# Minibinder contacts with a bacterial N-acetyltransferase

## The starting design

The starting design is a 94-residue minibinder modelled against a bacterial N-acetyltransferase. All structures are computed, and every effect described reflects a prediction of interface quality, not a measurement.

Target: MHIRPATDTDIPQLVEVWERGSLIAHDFIPASYWRGQREAMAEQYLPAAETYVIVGSDGESPAGFLSLMDSRVAALFVEPEAQGRGLGRELLRHAMTLRDSLDLQVYQKNETAVQFYKRQGFVVTDNCTDPNTGEAEYVMAWSQQASG

Starting design: SLEELLEALKELFKDDEKLMKIIANQLKNSKLFREKIEELLKKYSKEEIKEVFEEHKEKLKEAYKEGKIVKGVEIKIKYKGDEITFYIRPPWGN

Predicted starting complex, target first:
Amino acid sequence: MHIRPATDTDIPQLVEVWERGSLIAHDFIPASYWRGQREAMAEQYLPAAETYVIVGSDGESPAGFLSLMDSRVAALFVEPEAQGRGLGRELLRHAMTLRDSLDLQVYQKNETAVQFYKRQGFVVTDNCTDPNTGEAEYVMAWSQQASG
Amino acid sequence: SLEELLEALKELFKDDEKLMKIIANQLKNSKLFREKIEELLKKYSKEEIKEVFEEHKEKLKEAYKEGKIVKGVEIKIKYKGDEITFYIRPPWGN
Repeated sequence: MHIRPATDTDIPQLVEVWERGSLIAHDFIPASYWRGQREAMAEQYLPAAETYVIVGSDGESPAGFLSLMDSRVAALFVEPEAQGRGLGRELLRHAMTLRDSLDLQVYQKNETAVQFYKRQGFVVTDNCTDPNTGEAEYVMAWSQQASG
Repeated sequence: SLEELLEALKELFKDDEKLMKIIANQLKNSKLFREKIEELLKKYSKEEIKEVFEEHKEKLKEAYKEGKIVKGVEIKIKYKGDEITFYIRPPWGN
């Protein structure tokens, strides 16, 4: 497995990874919400982000991805069948090589993701509400230790 | 009536297809956006709500060109002495 920048040809698979991941991780939100966002994700949001994919030896079929918008981790998703193999950590560590600090929002009800980010050195800095779903979120942040 | 407003807004923004799709998506799929619009429809006609969007069309287009909408933005719109807050949040779902 290795990490590379996404290309436009990856977008259809990234939408599939994102949707399947969201349907599983966010079952407290109606499935119709995620399905209804597919076109916007494909046409508007994925193209606007700095995205990195993790791929197998063939280099073509993303098993997961991380999208950055400036310092924000906008998305981190791993194909359900590929989860539990440390791929999310590899993607996040890659983003950490690219930025001095990172921030994100994560649904409070997604306890697995909250604990994952805490284990990677993120701390909760605030609470907010996702206006799309009405669900409560944590704002979390990570920063590199400054060195001289 | 909500569907009629949706079609009116699509026509209003037809010259900026990407922005039009974002507005349509928010109306269809954003809980707080829908609730705000439904609340406004209790006070105002469909035509009056269209007027709000029309009066602020250039502000929305500028926010889109500056990349603010795709990153997530709060837009405040004034109408008839009221301030209407318009939240656009990308549906990343992290």

The binder's second helix lies along target residues 36–44, where binder K21 forms salt bridges with E39 and E43. Binder residues 30–32 and R89 meet the target loop around P131 and N132. The binder's C-terminal tail, residues 90–94, reaches into a pocket lined by target W18, M41, Y45, A74 and A75.

Each trial mutates the reference, the best design so far, and is compared with it.

## The helices and neighboring loops

Trial 1 combines S30F and P91F. Binder S30 hydrogen-bonds to target N132, and P91 rests against target Q37, M41 and Y45. The pair is computed to be strongly unfavorable. No reliable pose emerges, so a lack of room for either ring is only a possible explanation.

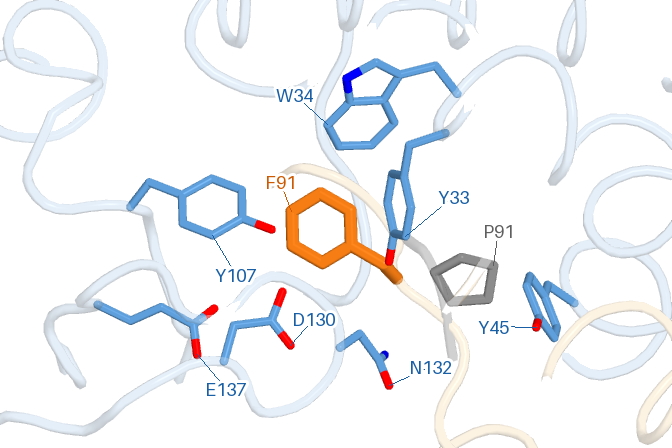
P91F, with the old side chain in gray, the new one in orange, and target residues including Y33, W34 and Y45 in blue. These views use one predicted model apiece and draw its polar contacts as dashes; a bond that most other predictions lack is treated as absent in the text.

Trial 2 introduces N29H and L32E. Binder N29 touches target Q37 and hydrogen-bonds to the G36 backbone, while L32 packs and pairs backbones with target P131. The variant ranks better and becomes the reference. H29 trades the hydrogen bond for packing against target Y33 and G36, and E32 keeps the leucine's contacts. A ring may suit the surface beside Y33, though either mutation could account for the gain.

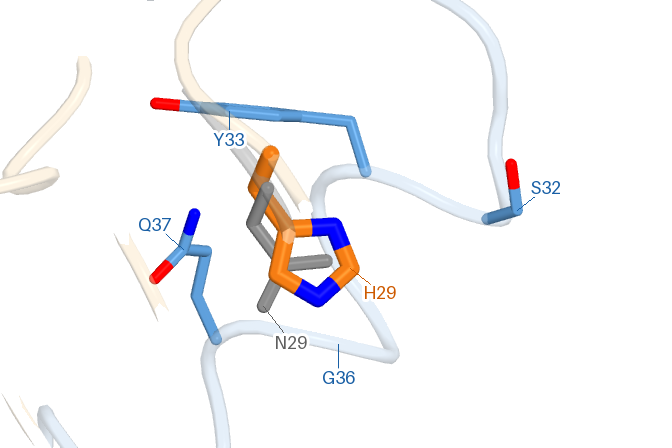
N29H beside target Y33, G36 and Q37.

Trial 3 makes K36T, V70H and Y87K. Binder K36 has no persistent target contact, V70 touches target Y45 and A48, and Y87 touches target P131. Tighter binding is predicted, and all three mutations are carried forward. Their contacts stay the same, while neighboring binder K71 gains a backbone hydrogen bond to target R72. A small loop adjustment may help, but the contacts explain little.

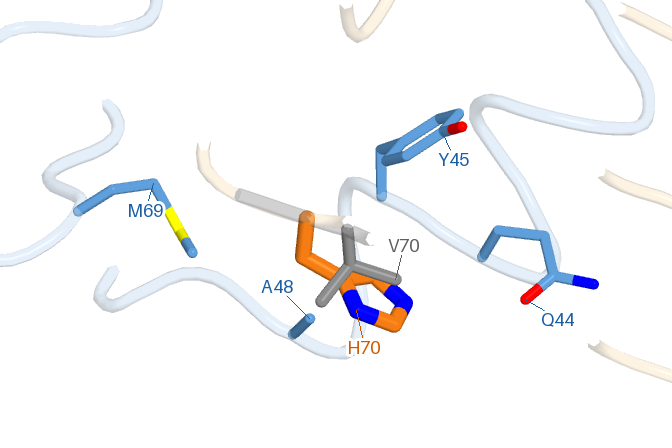
V70H with target Q44, Y45, A48 and M69.

## The tail and its surroundings

Trial 4 tests I22V, P90I and P91L. Binder I22 contacts target Q44, both prolines contact target Y45, and P91 also meets Q37 and M41. This design comes out far behind in the prediction. V22 only grazes Q44, I90 stays on Y45, and L91 shifts toward target Y33, W34, D130 and N132. Binder K21 also loses its salt bridge to target E39. The rigid prolines may be what holds the tail on course.

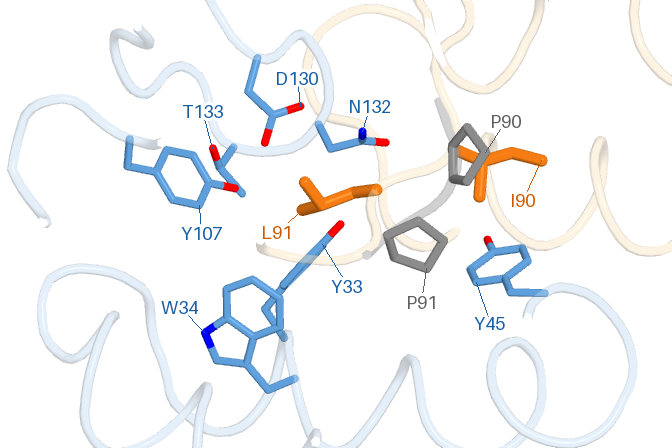
P91L and P90I near target Y33, W34, Y45 and N132.

Trial 5 pairs H29T with N94V. Binder H29 lies against target Y33, G36 and Q37. N94 packs against target A74 and A75 and hydrogen-bonds to Y117 and the V73 backbone. The variant is predicted to bind more weakly. T29 gains a hydrogen bond to Q37, and V94 finds hydrophobic partners in target L104 and V106, but its side chain cannot hydrogen-bond. Binder W92 and G93 lose their backbone bonds to target W18 and H26, suggesting that the extra packing comes with a displaced tail.

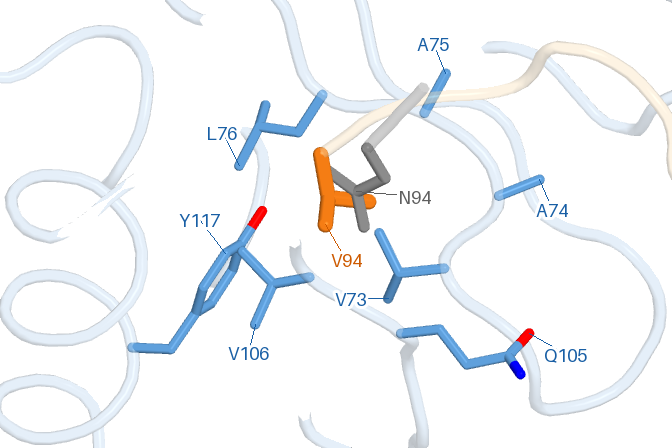
N94V among target V73, A75, V106 and Y117.

Trial 6 combines K18Y, Y64A and W92L. Binder K18 makes a backbone hydrogen bond to target Q44, which Y64 only brushes. W92 bonds to target W18 through its backbone and fills the space among M41, Y45, L46, A49, S67, A74 and A75. The mutations are predicted to destabilize the complex greatly, leaving no dependable pose. Losing the large indole is the likeliest cause, although it is not tested alone.

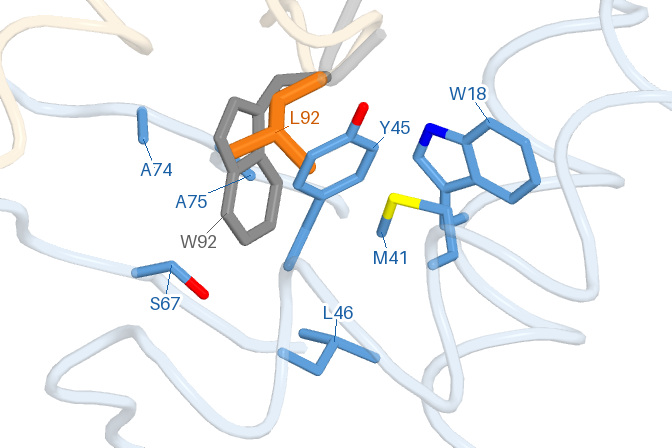
W92L with target W18, M41, Y45, L46 and A75.

## Around the target's P131 loop

Trial 7 makes E32Y, K87D and R89V. Binder E32 and K87 both touch target P131. R89 contacts target P131 and N132, hydrogen-bonds to Q105, and forms salt bridges with D130 and E137. The ranking is essentially unchanged, and the reference stays. V89 gives up the salt bridges and the Q105 bond, D87 remains on P131, and Y32 extends to target T129 and G134. Added packing may offset the lost polar contacts.

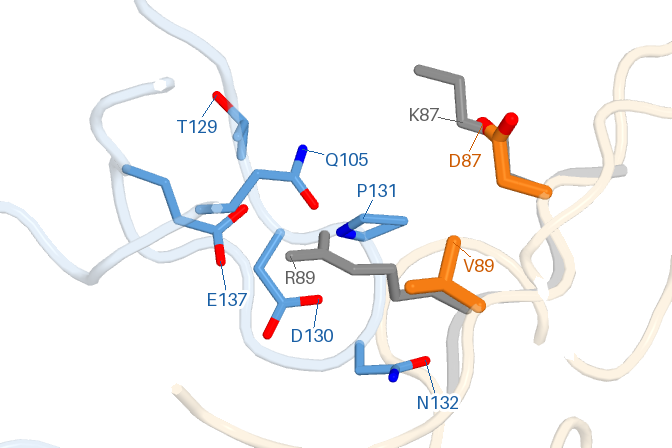
R89V and K87D near target D130, P131 and E137.

Trial 8 introduces S30K and K87L, replacing the serine bonded to target N132 and the lysine against target P131. The variant ranks far worse and cannot be placed with confidence. Both larger residues tried at position 30 accompany this result, hinting at a tight site, though each comes with another mutation.

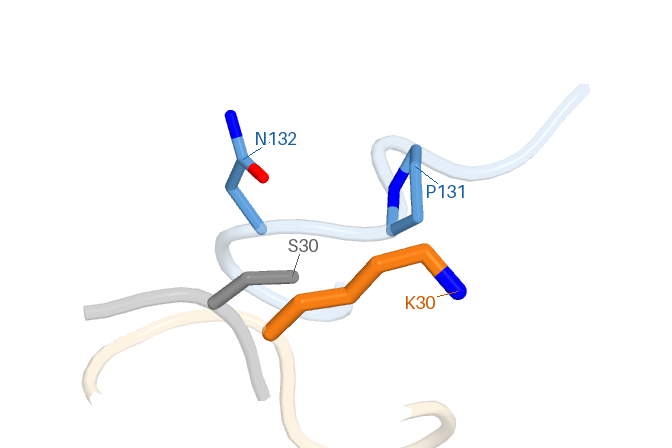
S30K laid onto the earlier design's pose, beside target P131 and N132.

Trial 9 tests P90Y and N94E. Binder P90 rests on target Y45, and N94 bonds to target V73 and Y117. The computed effect is highly unfavorable. Y90 still meets Y45, but E94 makes only glancing contacts, and binder H70 leaves target Y45 and A48. A less rigid tail or a partly buried carboxylate could be responsible.

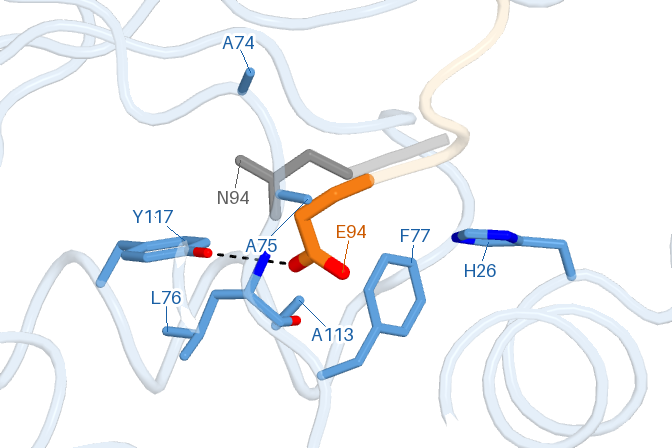
N94E near target A74, A75, L76 and Y117.

Trial 10 pairs K87Y with R89H. Both original residues touch target P131, and R89 also engages Q105, D130 and E137. Much weaker binding is predicted. Both replacements retain P131, but H89 loses the salt bridges and the Q105 bond. Those are also absent in trial 7, so their loss alone seems insufficient. Here there is no Y32 to compensate, and position 87 reverts to tyrosine.

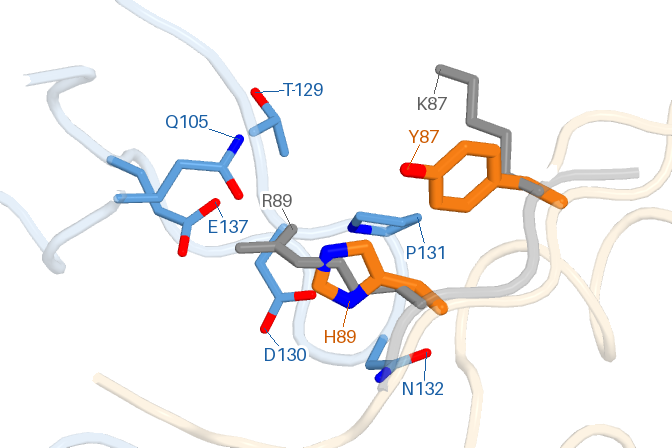
R89H and K87Y with target Q105, D130, P131 and E137.

## The pocket around the C-terminus

Trial 11 makes I77M and N94Q. Binder I77 is a strand residue without lasting target contact, while N94 sits against target A74 and A75, bonded to V73 and Y117. The pair comes out ahead in the prediction and forms the new reference. Q94 keeps those interactions, adds a hydrogen bond to the target A74 backbone, touches V106 and pairs backbones with Y107. The longer neutral amide plausibly reaches more partners, although M77, still without steady contact, could contribute through the fold.

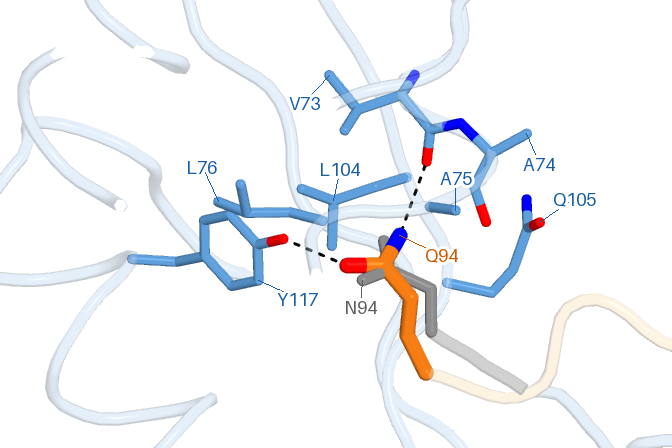
N94Q among target V73, A74, A75 and Y117.

Trial 12 combines Q26F and Q94M. Binder Q26 skims target N132, and Q94 hydrogen-bonds to target V73, A74 and Y117. This variant ranks much worse. M94 packs in the pocket but loses those three bonds, F26 has no steady partner, and binder S30 releases target P131 and N132. Packing seems a poor substitute for the amide, though the disturbance at S30 may matter too.

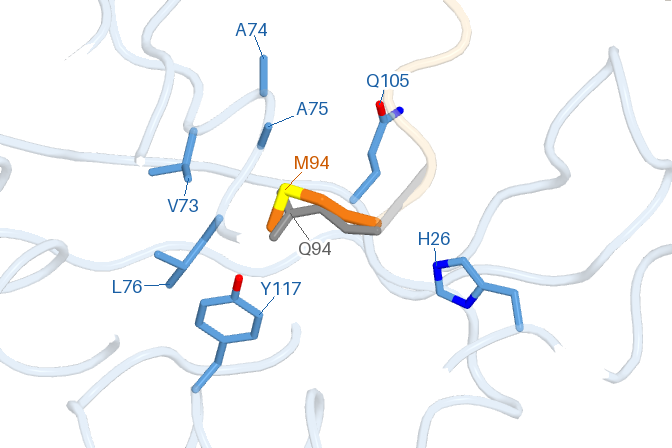
Q94M with target V73, A74, A75 and Y117.

Trial 13 introduces H70S, G93R and Q94D. Binder H70 touches target Q44, Y45 and A48, G93 makes a backbone bond to target H26, and Q94 holds the target's V73–A75 segment. The set is predicted to destabilize the complex markedly. S70 keeps only Y45, and D94 shifts toward target L76 and N110. R93 forms salt bridges with target D130 and E137, but binder R89 loses its bridge to D130 and W92 its bond to target W18. The new bridges appear to come at the expense of existing contacts.

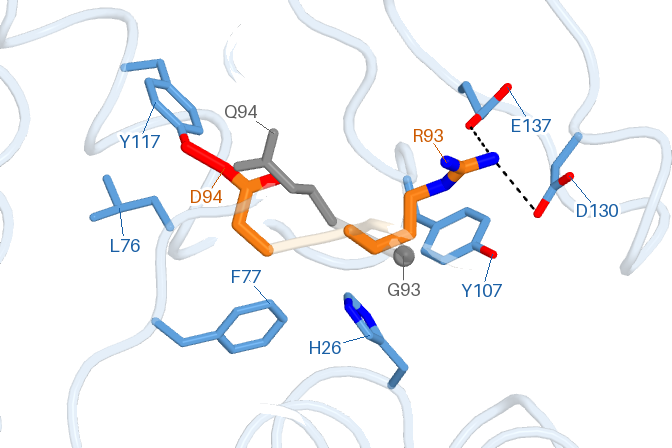
Q94D and G93R near target H26, Y117, D130 and E137.

Trial 14 tests K21R, E32D and Q94E. Binder K21 pairs with target E39 and E43, E32 with the target P131 backbone, and Q94 with the target V73 and A74 backbones. The design falls far behind in the prediction. R21 and D32 preserve their contacts, whereas E94 keeps a bond to target Y117 but leaves V73 and A74. Unlike an amide, a carboxylate cannot donate hydrogen bonds to backbone carbonyls, which may explain the shift.

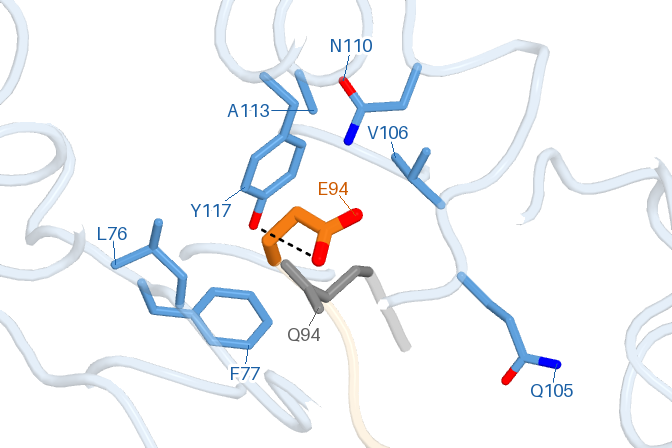
Q94E beside target L76, V106 and Y117.

Trial 15 pairs I22V with Q94R. Binder I22 lies against target Q44, and Q94 links target V73, A74 and Y117. The combination is computed to be unfavorable. V22 still touches Q44. R94 retains the V73 and A74 bonds but loses Y117 and approaches target R72, while binder G93 loses its bond to target H26. Repulsion between the arginines may contribute.

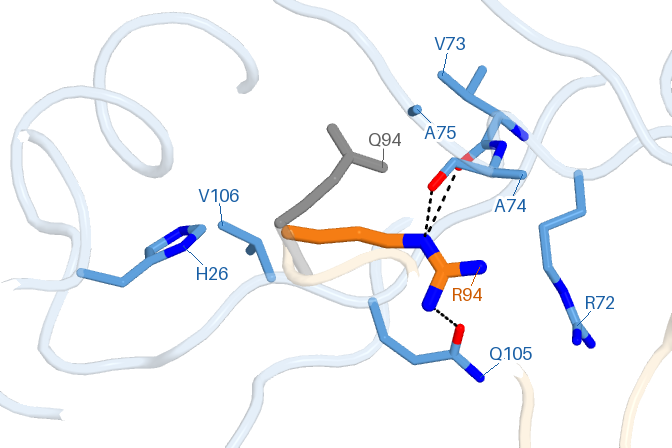
Q94R near target R72, V73, A74 and Q105.

Trial 16 makes Q26L and G93A. Binder Q26 lightly contacts target N132, and the G93 backbone bonds to target H26. The variant is predicted to bind far more weakly. L26 remains marginal, while A93 meets target W34 and Y107 instead of H26. Binder W92 and Q94 lose their bonds to target W18 and A74, respectively. As with R93, a side chain here seems to unseat the tail.

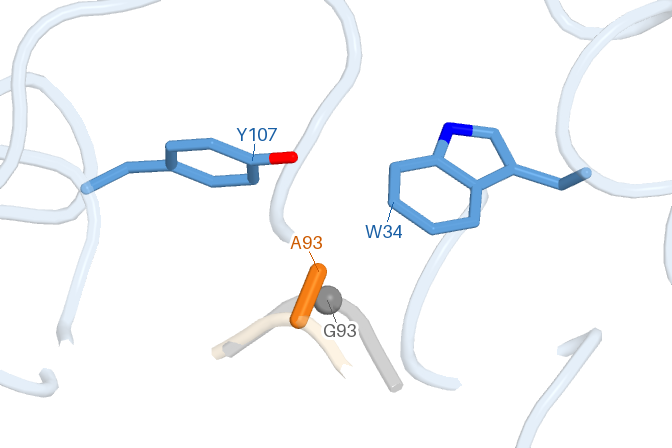
G93A with target W34 and Y107.

## The final complex

The best design comes from trial 11 and carries N29H, L32E, K36T, V70H, I77M, Y87K and N94Q. It ranks far better than the start, with a confidently predicted interface.

Final design: SLEELLEALKELFKDDEKLMKIIANQLKHSKEFRETIEELLKKYSKEEIKEVFEEHKEKLKEAYKEGKIHKGVEIKMKYKGDEITFKIRPPWGQ

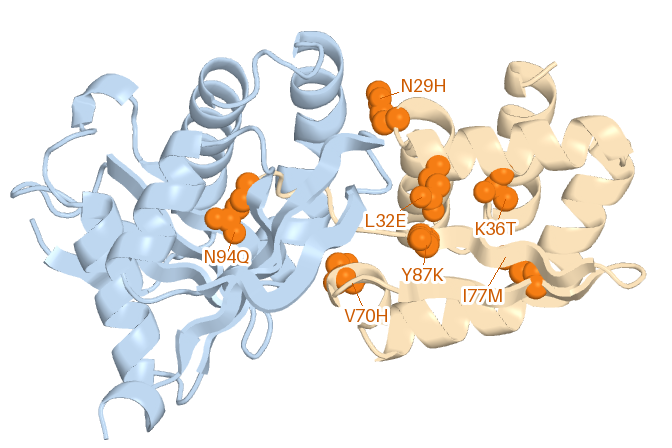
The final complex, with the target in pale blue, the binder in pale orange and side chains that differ from the start as orange spheres.

## What the predictions favor

Because every trial combines mutations, preferences at single positions are inferences. The clearest concern the binder's tail: prolines at 90 and 91 against target Y45, tryptophan at 92 in the hydrophobic pocket, and glycine at 93 beside target H26. At 94, the predictions favor a neutral amide, preferably glutamine, that bonds to both the target backbone and Y117.

Around the target's P131 loop, they favor a small hydrogen-bonding residue at binder position 30 and backbone pairing at 31 and 32. Arginine at 89 complements target D130 and E137, though it appears replaceable alongside other changes. The best design also has lysine at 87 against target P131, lysine at 21 facing target E39 and E43, and histidines at 29 and 70 against target Y33 and Y45.

The predictions argue against enlarging binder positions 30 or 93, replacing the tail's prolines, shrinking W92, or placing a charged or purely hydrophobic side chain at 94.